# Editing a minibinder against a Sulfurimonas thioesterase-like domain

Target sequence: MDVNEKIDPITKGIYHKEFHVNRFDIDTYQHVNNIRYLQWMTESIPDDIADHYFMQSLNGRFINEAQQNDVMISCTNPLDEPGHFEHSIRSGNEGHFCAAARTIWKKKV

Starting binder, 77 residues: QPYPSLAGLDVPINFPDTDAMTPAELEAYLAGLRALRRRAERARRAYERRPDDPRIKREYARTGFLVQLHAYTDPRR

Predicted starting complex, target first:
């Protein structure tokens, strides 16, 4: 990716999972704890991939805040380069994107 | 610790392979973590003084997020 190029969120994923945003996910300022986005992206990767790889890097773009009682839809697709993935997190209730990312995973030895 | 939202920010993150590091490389990484914690503390204090300044808010949100991530990877934990 060129300098400062923004990551576009994918609209479809081979891998996807839904996550309910509950009170444990919200801090005192009504913001989702930012670490939850990483957890939601990681959980959408199938176990057989996650068992053999670890995340080496993440380039994340945060777009809109997740809201309490929303459902986050985490989508993931592999890219052409092995171990490279693209991700999106979107609101099931509102339809807008909350985050986009590209991750690089390294195979465990 | 409550942090401002990351919405509107790009945050690149690298997760180092600490198993592949020499002792000297690990010491350099840990020194970098200490520097990050000092940077995050400066950002927190700046945010307390001017919470509506978008550059200060961005720096606080970013450094706070990085500190959270590295807390799980600190080998001295």
């Amino acid at each position: 990716m060129d300098v400062n190029e923004k990551i576009d969120p994918i609209t479809k994923g081979i891998y996807h999972k839904e996550f309910h945003v509950n009170r444990f996910d919200i801090d005192t300022y009504q913001h989702v704890n930012n670490i939850r986005y990483l957890q939601w992206m990681t959980e959408s990767i199938p176990d057989d991939i996650a068992d053999h790889y670890f995340m080496q890097s993440l380039n994340g773009r945060f777009i809109n805040e997740a809201q309490q009682n929303d459902v986050m839809i985490s989508c993931t697709n592999p890219l052409d380069e092995p171990g490279h993935f693209e991700h999106s997190i979107r609101s099931g209730n509102e339809g807008h994107f909350c985050a986009a990312a590209r991750t690089i995973w390294k195979k465990k030895v | 610790q409550p942090y401002p939202s990351l919405a509107g920010l790009d945050v690149p993150i690298n997760f180092p392979d600490t198993d592949a590091m020499t002792p000297a490389e690990l010491e350099a990484y840990l020194a970098g973590l200490r520097a990050l914690r000092r940077r995050a503390e400066r950002a927190r204090r700046a945010y307390e003084r001017r919470p509506d300044d978008p550059r200060i808010k961005r720096e606080y949100a970013r450094t706070g997020f990085l500190v959270q991530l590295h807390a799980y990877t600190d080998p001295r934990r």

The target was the acyl-ACP thioesterase-like C-terminal domain-containing protein from Sulfurimonas sp., or possibly one domain of it. Its site comprised a strand from Phe54 to Phe62, a helical stretch including Asn34, Ile35 and Leu38, and loops carrying Tyr29 and Glu65. The binder laid its own strand alongside the target's, pairing backbone to backbone, and set its second helix against the helical stretch.

Every structure and binding outcome described here was computed rather than measured. In each round, a script edited the working design, the best binder so far, and the variant was compared with it.

## The surface around target Phe62

In round 1, valine 11 to serine and phenylalanine 65 to leucine were evaluated together, and the predicted effect on binding was unfavorable. Binder Val11 had paired with the backbone of target Gly60 and leaned on target Phe62, while binder Phe65 had covered target Asn34, Ile35 and Phe62. The variant could not be placed reliably. Both edits removed hydrophobic surface from one patch, so either might have been responsible.

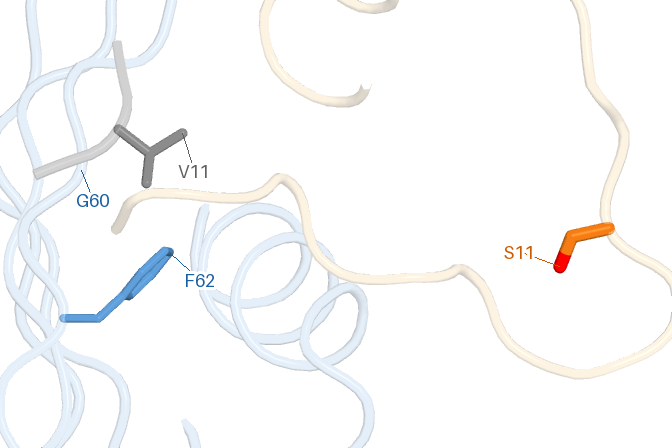
Valine 11 to serine, overlaid on the earlier pose near target Gly60 and Phe62, with the old side chain gray, the new one orange and target residues blue. Each close-up shows one of several predicted models, with close polar atoms joined by dashes; the text goes by what most predictions agree on, which may be fewer bonds.

In round 2, predicted binding after phenylalanine 65 to histidine was weaker. This edit alone left the binding arrangement uncertain. Histidine kept a flat ring, but a smaller and more polar one, which suggested that target Ile35 and Phe62 suited a large nonpolar partner.

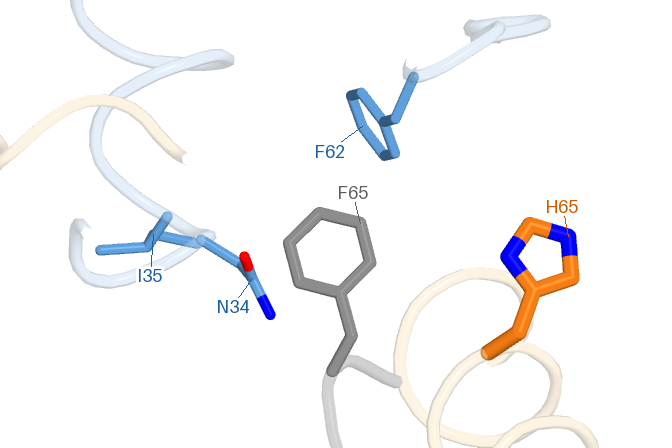
Phenylalanine 65 to histidine, overlaid on the earlier pose near target Asn34, Ile35 and Phe62.

Round 3 combined leucine 6 to valine, isoleucine 13 to glutamate and lysine 57 to arginine, and was predicted to leave a poorer binder. Binder Leu6 had rested on target Asn34 and Phe62, binder Ile13 had both paired with and packed against target Leu58, and binder Lys57 had made no lasting contact. With no trustworthy model of the new complex, the cause remained open, and the starting design stayed in place.

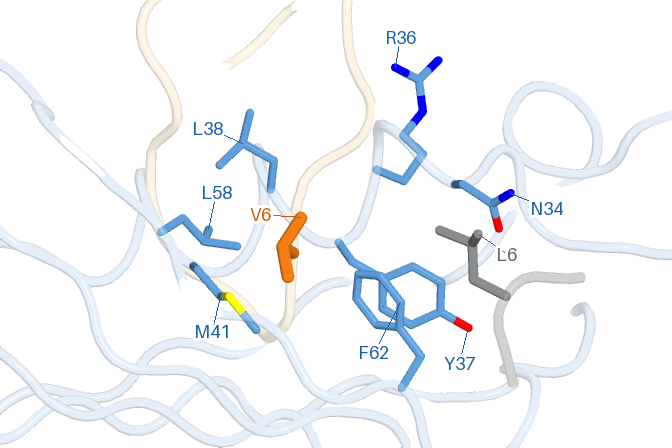
Leucine 6 to valine, overlaid on the earlier pose near target Asn34, Leu38 and Phe62.

## The strand near target Ser57 and Asn59

The asparagine 14 to arginine variant of round 4 brought no clear gain or loss in predicted binding and was set aside. Binder Asn14 had only grazed target Gln56 and Ser57. The longer arginine lay against that serine, but the extra contact apparently counted for little.

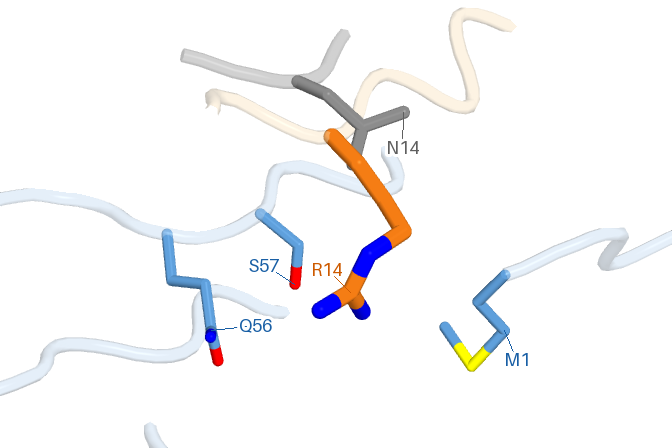
Asparagine 14 to arginine, with target Met1, Gln56 and Ser57.

Round 5 evaluated leucine 6 to valine, proline 12 to arginine, asparagine 14 to arginine and lysine 57 to arginine, and the prediction was strongly favorable. All four were carried forward. Binder Pro12 had hardly reached target Leu58 and Asn59, whereas arginine packed against target Val3 and Asn59 and hydrogen-bonded to the backbone of that valine. Binder Val6 traded the old packing for a backbone hydrogen bond to target Asn34, Arg57 reached target Tyr29, and Arg14 stayed peripheral. Binder Ser5 also switched from target Glu65 to Asp27.

Proline lacks a backbone amide hydrogen and fits poorly within most strands, so its removal was a plausible source of the gain, although no variant isolated it.

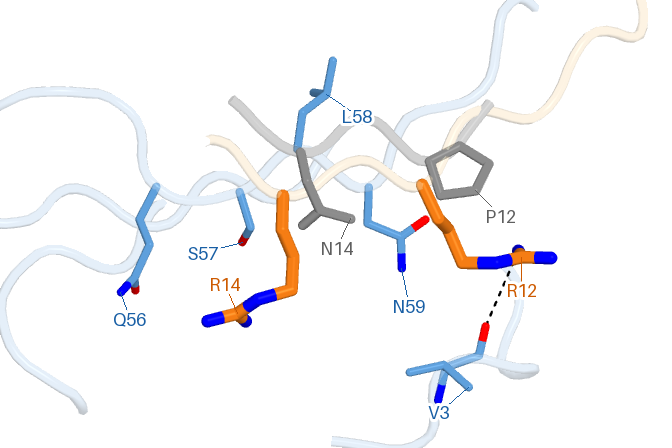
Proline 12 to arginine and asparagine 14 to arginine, with target Val3 and Gln56 through Asn59.

## The helices and neighboring positions

In round 6, modelled binding after threonine 73 to valine was stronger, and the edit joined the working design. Binder Thr73 had merely brushed target Met55, while valine packed against it. The two side chains are nearly the same shape, so exchanging a hydroxyl for a methyl probably gave the greasy methionine a better-matched neighbor. The gain came even though binder Pro51 and Arg57 lost their contacts with target Tyr29.

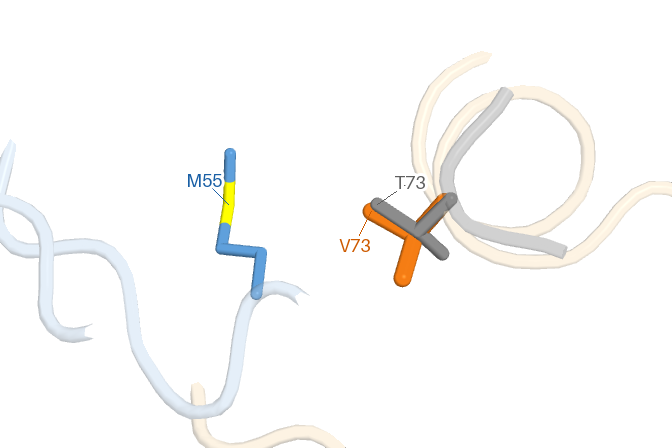
Threonine 73 to valine, with target Met55.

Against the working design, round 7's arginine 14 to proline, aspartate 17 to asparagine, tyrosine 47 to phenylalanine and tyrosine 72 to leucine were predicted to make a poorer binder. Both binder tyrosines gave up hydrogen bonds: Phe47 only packed on target Tyr29, and Leu72 touched target Ile35 and Gln39 without the old bond to Thr42. Binder position 17 lost its contact with target Phe54, and position 14 remained marginal but now put a proline in the strand. Any of these could have contributed, and none was kept.

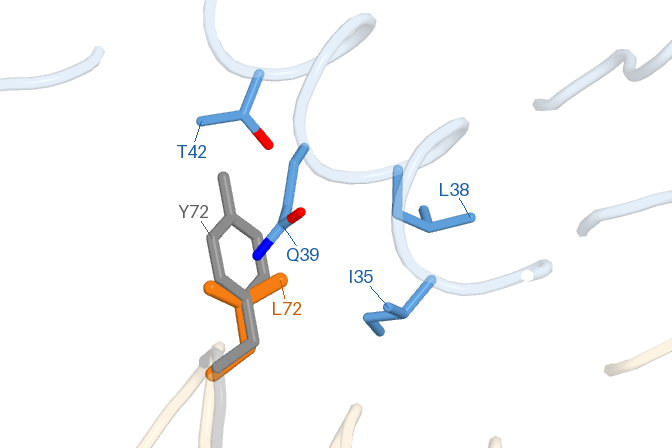
Tyrosine 72 to leucine, with target Ile35, Leu38, Gln39 and Thr42.

The round 8 variant, with isoleucine 13 to glutamate, glycine 32 to alanine and threonine 63 to serine, was predicted to bind better and became the working design. Binder Glu13 preserved the backbone pairing with target Leu58, and positions 32 and 63 stayed clear of the target. Some contacts elsewhere disappeared, so the interface did not explain the gain, though alanine may have steadied the binder's first helix. The same glutamate had been part of round 3's poorer variant, a reminder that a group's outcome need not apply to each member.

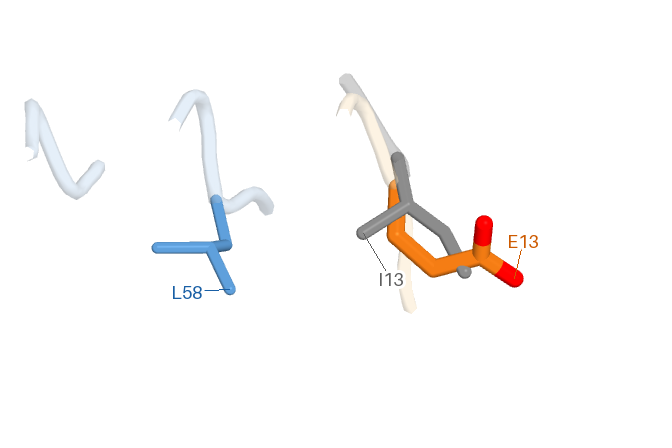
Isoleucine 13 to glutamate, with target Leu58.

Round 9 assessed proline 75 to alanine, and the computed effect was neutral. Neither residue engaged the target from this terminal loop. Binder Arg76 picked up a backbone hydrogen bond to target Lys108 without evident benefit, and the edit was not retained.

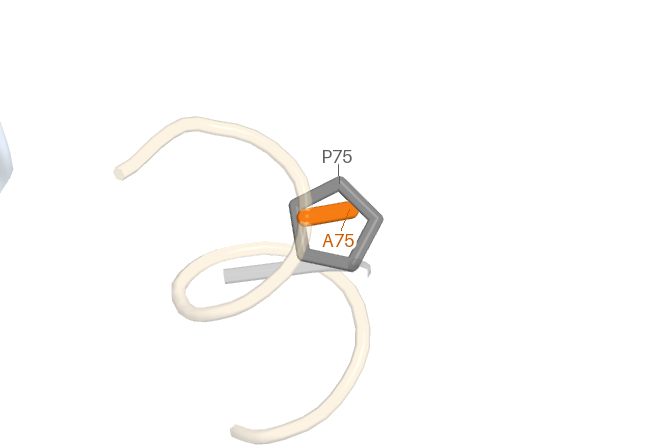
Proline 75 to alanine, with no target residue near enough to draw.

In round 10, binding after valine 11 to histidine, arginine 57 to isoleucine and tyrosine 72 to histidine was predicted to be weaker, and the variant was dropped. The edited positions offered little explanation. Binder His11 still paired with target Gly60 and added contact with Phe62, position 57 still just skimmed target Tyr29, and His72 kept the packing on target Gln39 and Thr42 and the hydrogen bond to the latter. Elsewhere, binder Leu9 came away from target Phe62 and binder Leu69 from target Leu38, which may have outweighed the contacts gained.

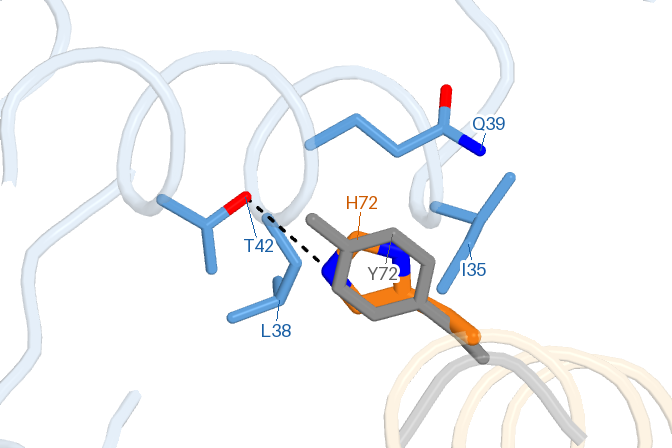
Tyrosine 72 to histidine, with target Ile35, Leu38, Gln39 and Thr42.

Valine 67 to leucine, in round 11, was predicted to leave binding essentially unchanged and was passed over. Although it sat on the binder's second helix, this position made no steady target contact with either side chain, so the added bulk probably had nothing to offer the interface.

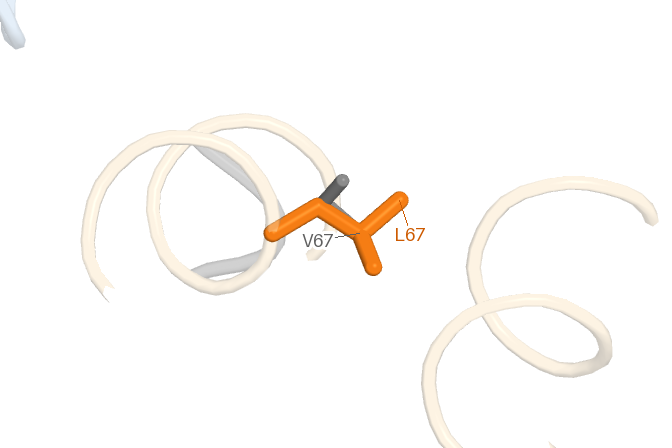
Valine 67 to leucine, with no target residue within drawing range.

The round 12 variant, with tyrosine 47 to tryptophan and histidine 70 to arginine, was expected to bind better, and both edits were kept. Like the tyrosine before it, binder Trp47 both packed on and hydrogen-bonded to target Tyr29. Its broader ring may have covered that residue better while still offering a hydrogen bond donor. Position 70 remained off the interface, but its share could not be separated. Binder Phe15 also extended its packing to target Leu58.

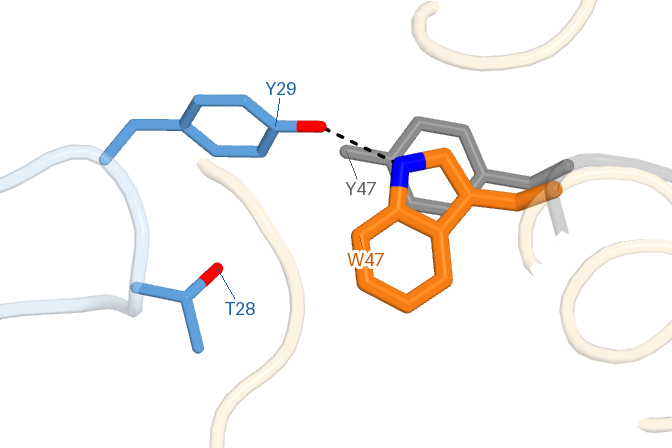
Tyrosine 47 to tryptophan, with target Thr28 and Tyr29.

## Along the strand and around target Tyr29

Round 13 evaluated glycine 8 to tryptophan, valine 11 to histidine, phenylalanine 15 to alanine and alanine 20 to tryptophan, and the prediction was strongly unfavorable. No dependable complex emerged. Binder Gly8 and Val11 had paired with target Phe62 and Gly60, binder Phe15 had lain across target Met55 through Leu58, and binder Ala20 had touched target Val109. Stripping away the ring could have left a cavity, while either tryptophan could have crowded a spot that had held a tiny residue.

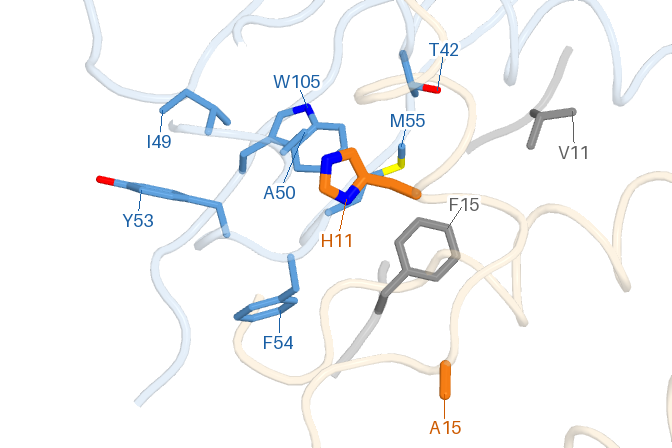
Phenylalanine 15 to alanine and valine 11 to histidine, overlaid on the earlier pose near target Thr42, Phe54, Met55 and Trp105.

In round 14, predicted binding after phenylalanine 15 to glutamine and phenylalanine 65 to leucine was far weaker. The binder lost the ring beside target Met55 and Leu58 along with the ring beside target Ile35 and Phe62, and its placement became uncertain. Polar glutamine and smaller leucine probably could not fill these surfaces as well, though their separate costs were unknown.

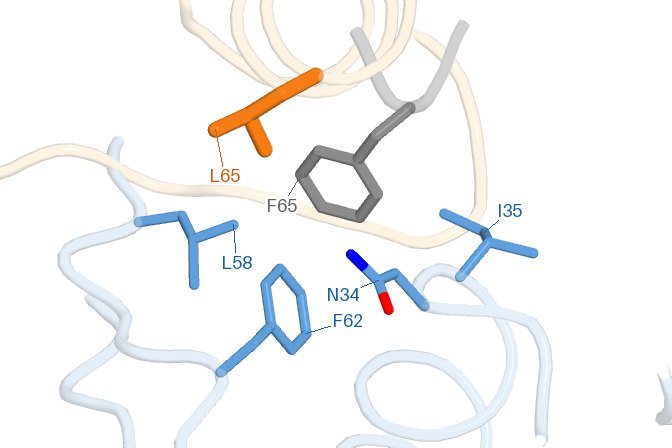
Phenylalanine 65 to leucine, overlaid on the earlier pose near target Asn34, Ile35, Leu58 and Phe62.

Against the working design, round 15's arginine 57 to valine was predicted to leave binding about the same, and it was not adopted. Binder Arg57 had rested on target Tyr29, which the short valine scarcely reached. Meanwhile, binder Ser5 gained hydrogen bonds to the backbone of target Val32 and Asn34. Either these compensated, or the arginine contact had mattered little.

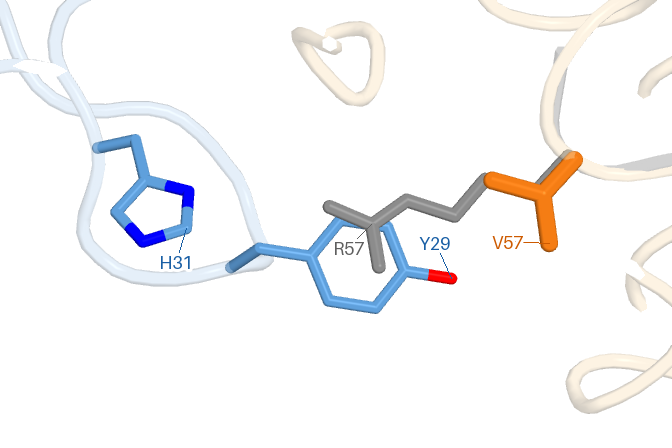
Arginine 57 to valine, with target Tyr29 and His31.

The round 16 variant, with proline 4 to valine, glycine 8 to aspartate, phenylalanine 15 to tyrosine and alanine 35 to arginine, was predicted to bind far worse and was discarded. Binder Pro4 had touched target Tyr29, while binder Ala35 had been off the interface. The new model was too uncertain to show contacts. Aspartate might have disturbed the pairing of binder Gly8 with target Phe62, or the tyrosine hydroxyl might have fitted badly near target Met55 and Leu58.

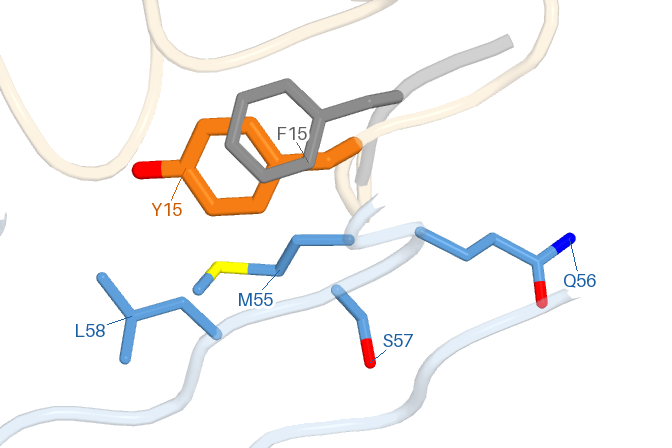
Phenylalanine 15 to tyrosine, with target Met55, Gln56, Ser57 and Leu58.

Round 17 assessed proline 4 to tyrosine, arginine 57 to tyrosine and tyrosine 72 to asparagine, and the computed effect was strongly unfavorable. Binder positions 4 and 57 both left target Tyr29, with Tyr4 bonding backbone to backbone with target Asn34 instead. Binder Asn72 touched target Ile35 and hydrogen-bonded to Gln39, but gave up the packing on Leu38 and the bond to Thr42. The new contacts apparently did not repay these losses, and the working design stood.

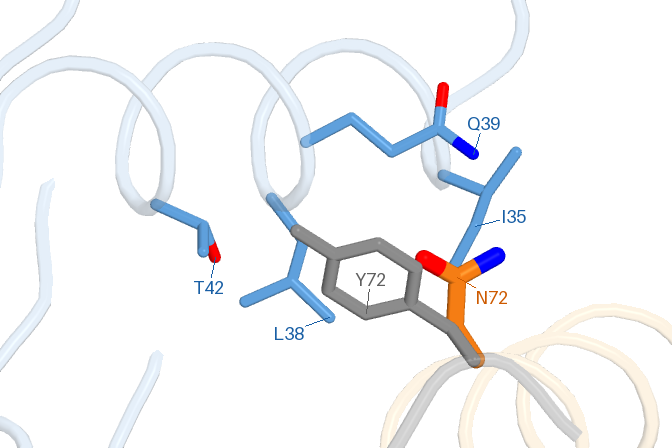
Tyrosine 72 to asparagine, with target Ile35, Leu38, Gln39 and Thr42.

## The whole interface

The best design came from round 12 and carried the edits of rounds 5, 6, 8 and 12. It was predicted to bind far better than the start, with a confidently modelled interface.

Final sequence: QPYPSVAGLDVRERFPDTDAMTPAELEAYLAALRALRRRAERARRAWERRPDDPRIRREYARSGFLVQLRAYVDPRR

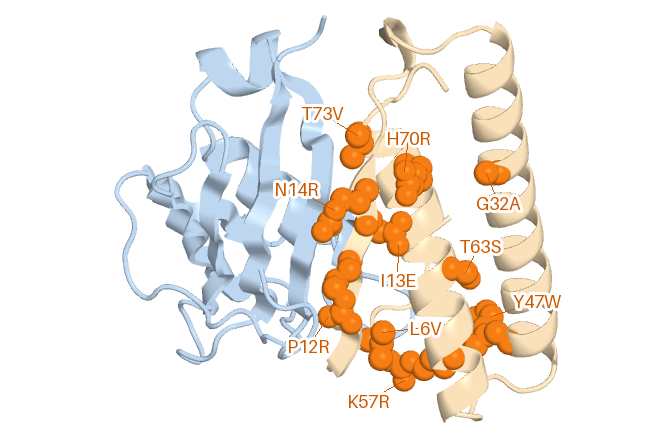
The final complex, with the target pale blue, the binder pale orange and side chains that differ from the start as orange spheres.

The predictions favored a binder strand that paired through Gly8, Leu9, Val11, Glu13 and Phe15 with target Phe62, Gly60, Leu58 and Gln56. The best design had no proline in that strand, and its Arg12 reached target Val3 and Asn59.

They also favored large nonpolar rings at binder positions 15 and 65, facing target Met55 and Leu58 on one side and Ile35 and Phe62 on the other. Every variant replacing either phenylalanine fared worse, though only histidine at 65 was tested alone. The clearest single gain was a small hydrophobic side chain, binder Val73, against target Met55.

Toward the edges, the models preferred rings that could also hydrogen-bond: binder Trp47 at target Tyr29, and binder Tyr72 at target Leu38, Gln39 and Thr42. That evidence came from combined edits, as did the case for keeping binder Pro4 and Gly8. Single edits at binder positions 14, 57, 67 and 75 made little predicted difference. The changes to avoid, on these predictions, were shrinking or adding polarity to the two phenylalanines and, more tentatively, enlarging Gly8 or replacing Tyr72 with something smaller.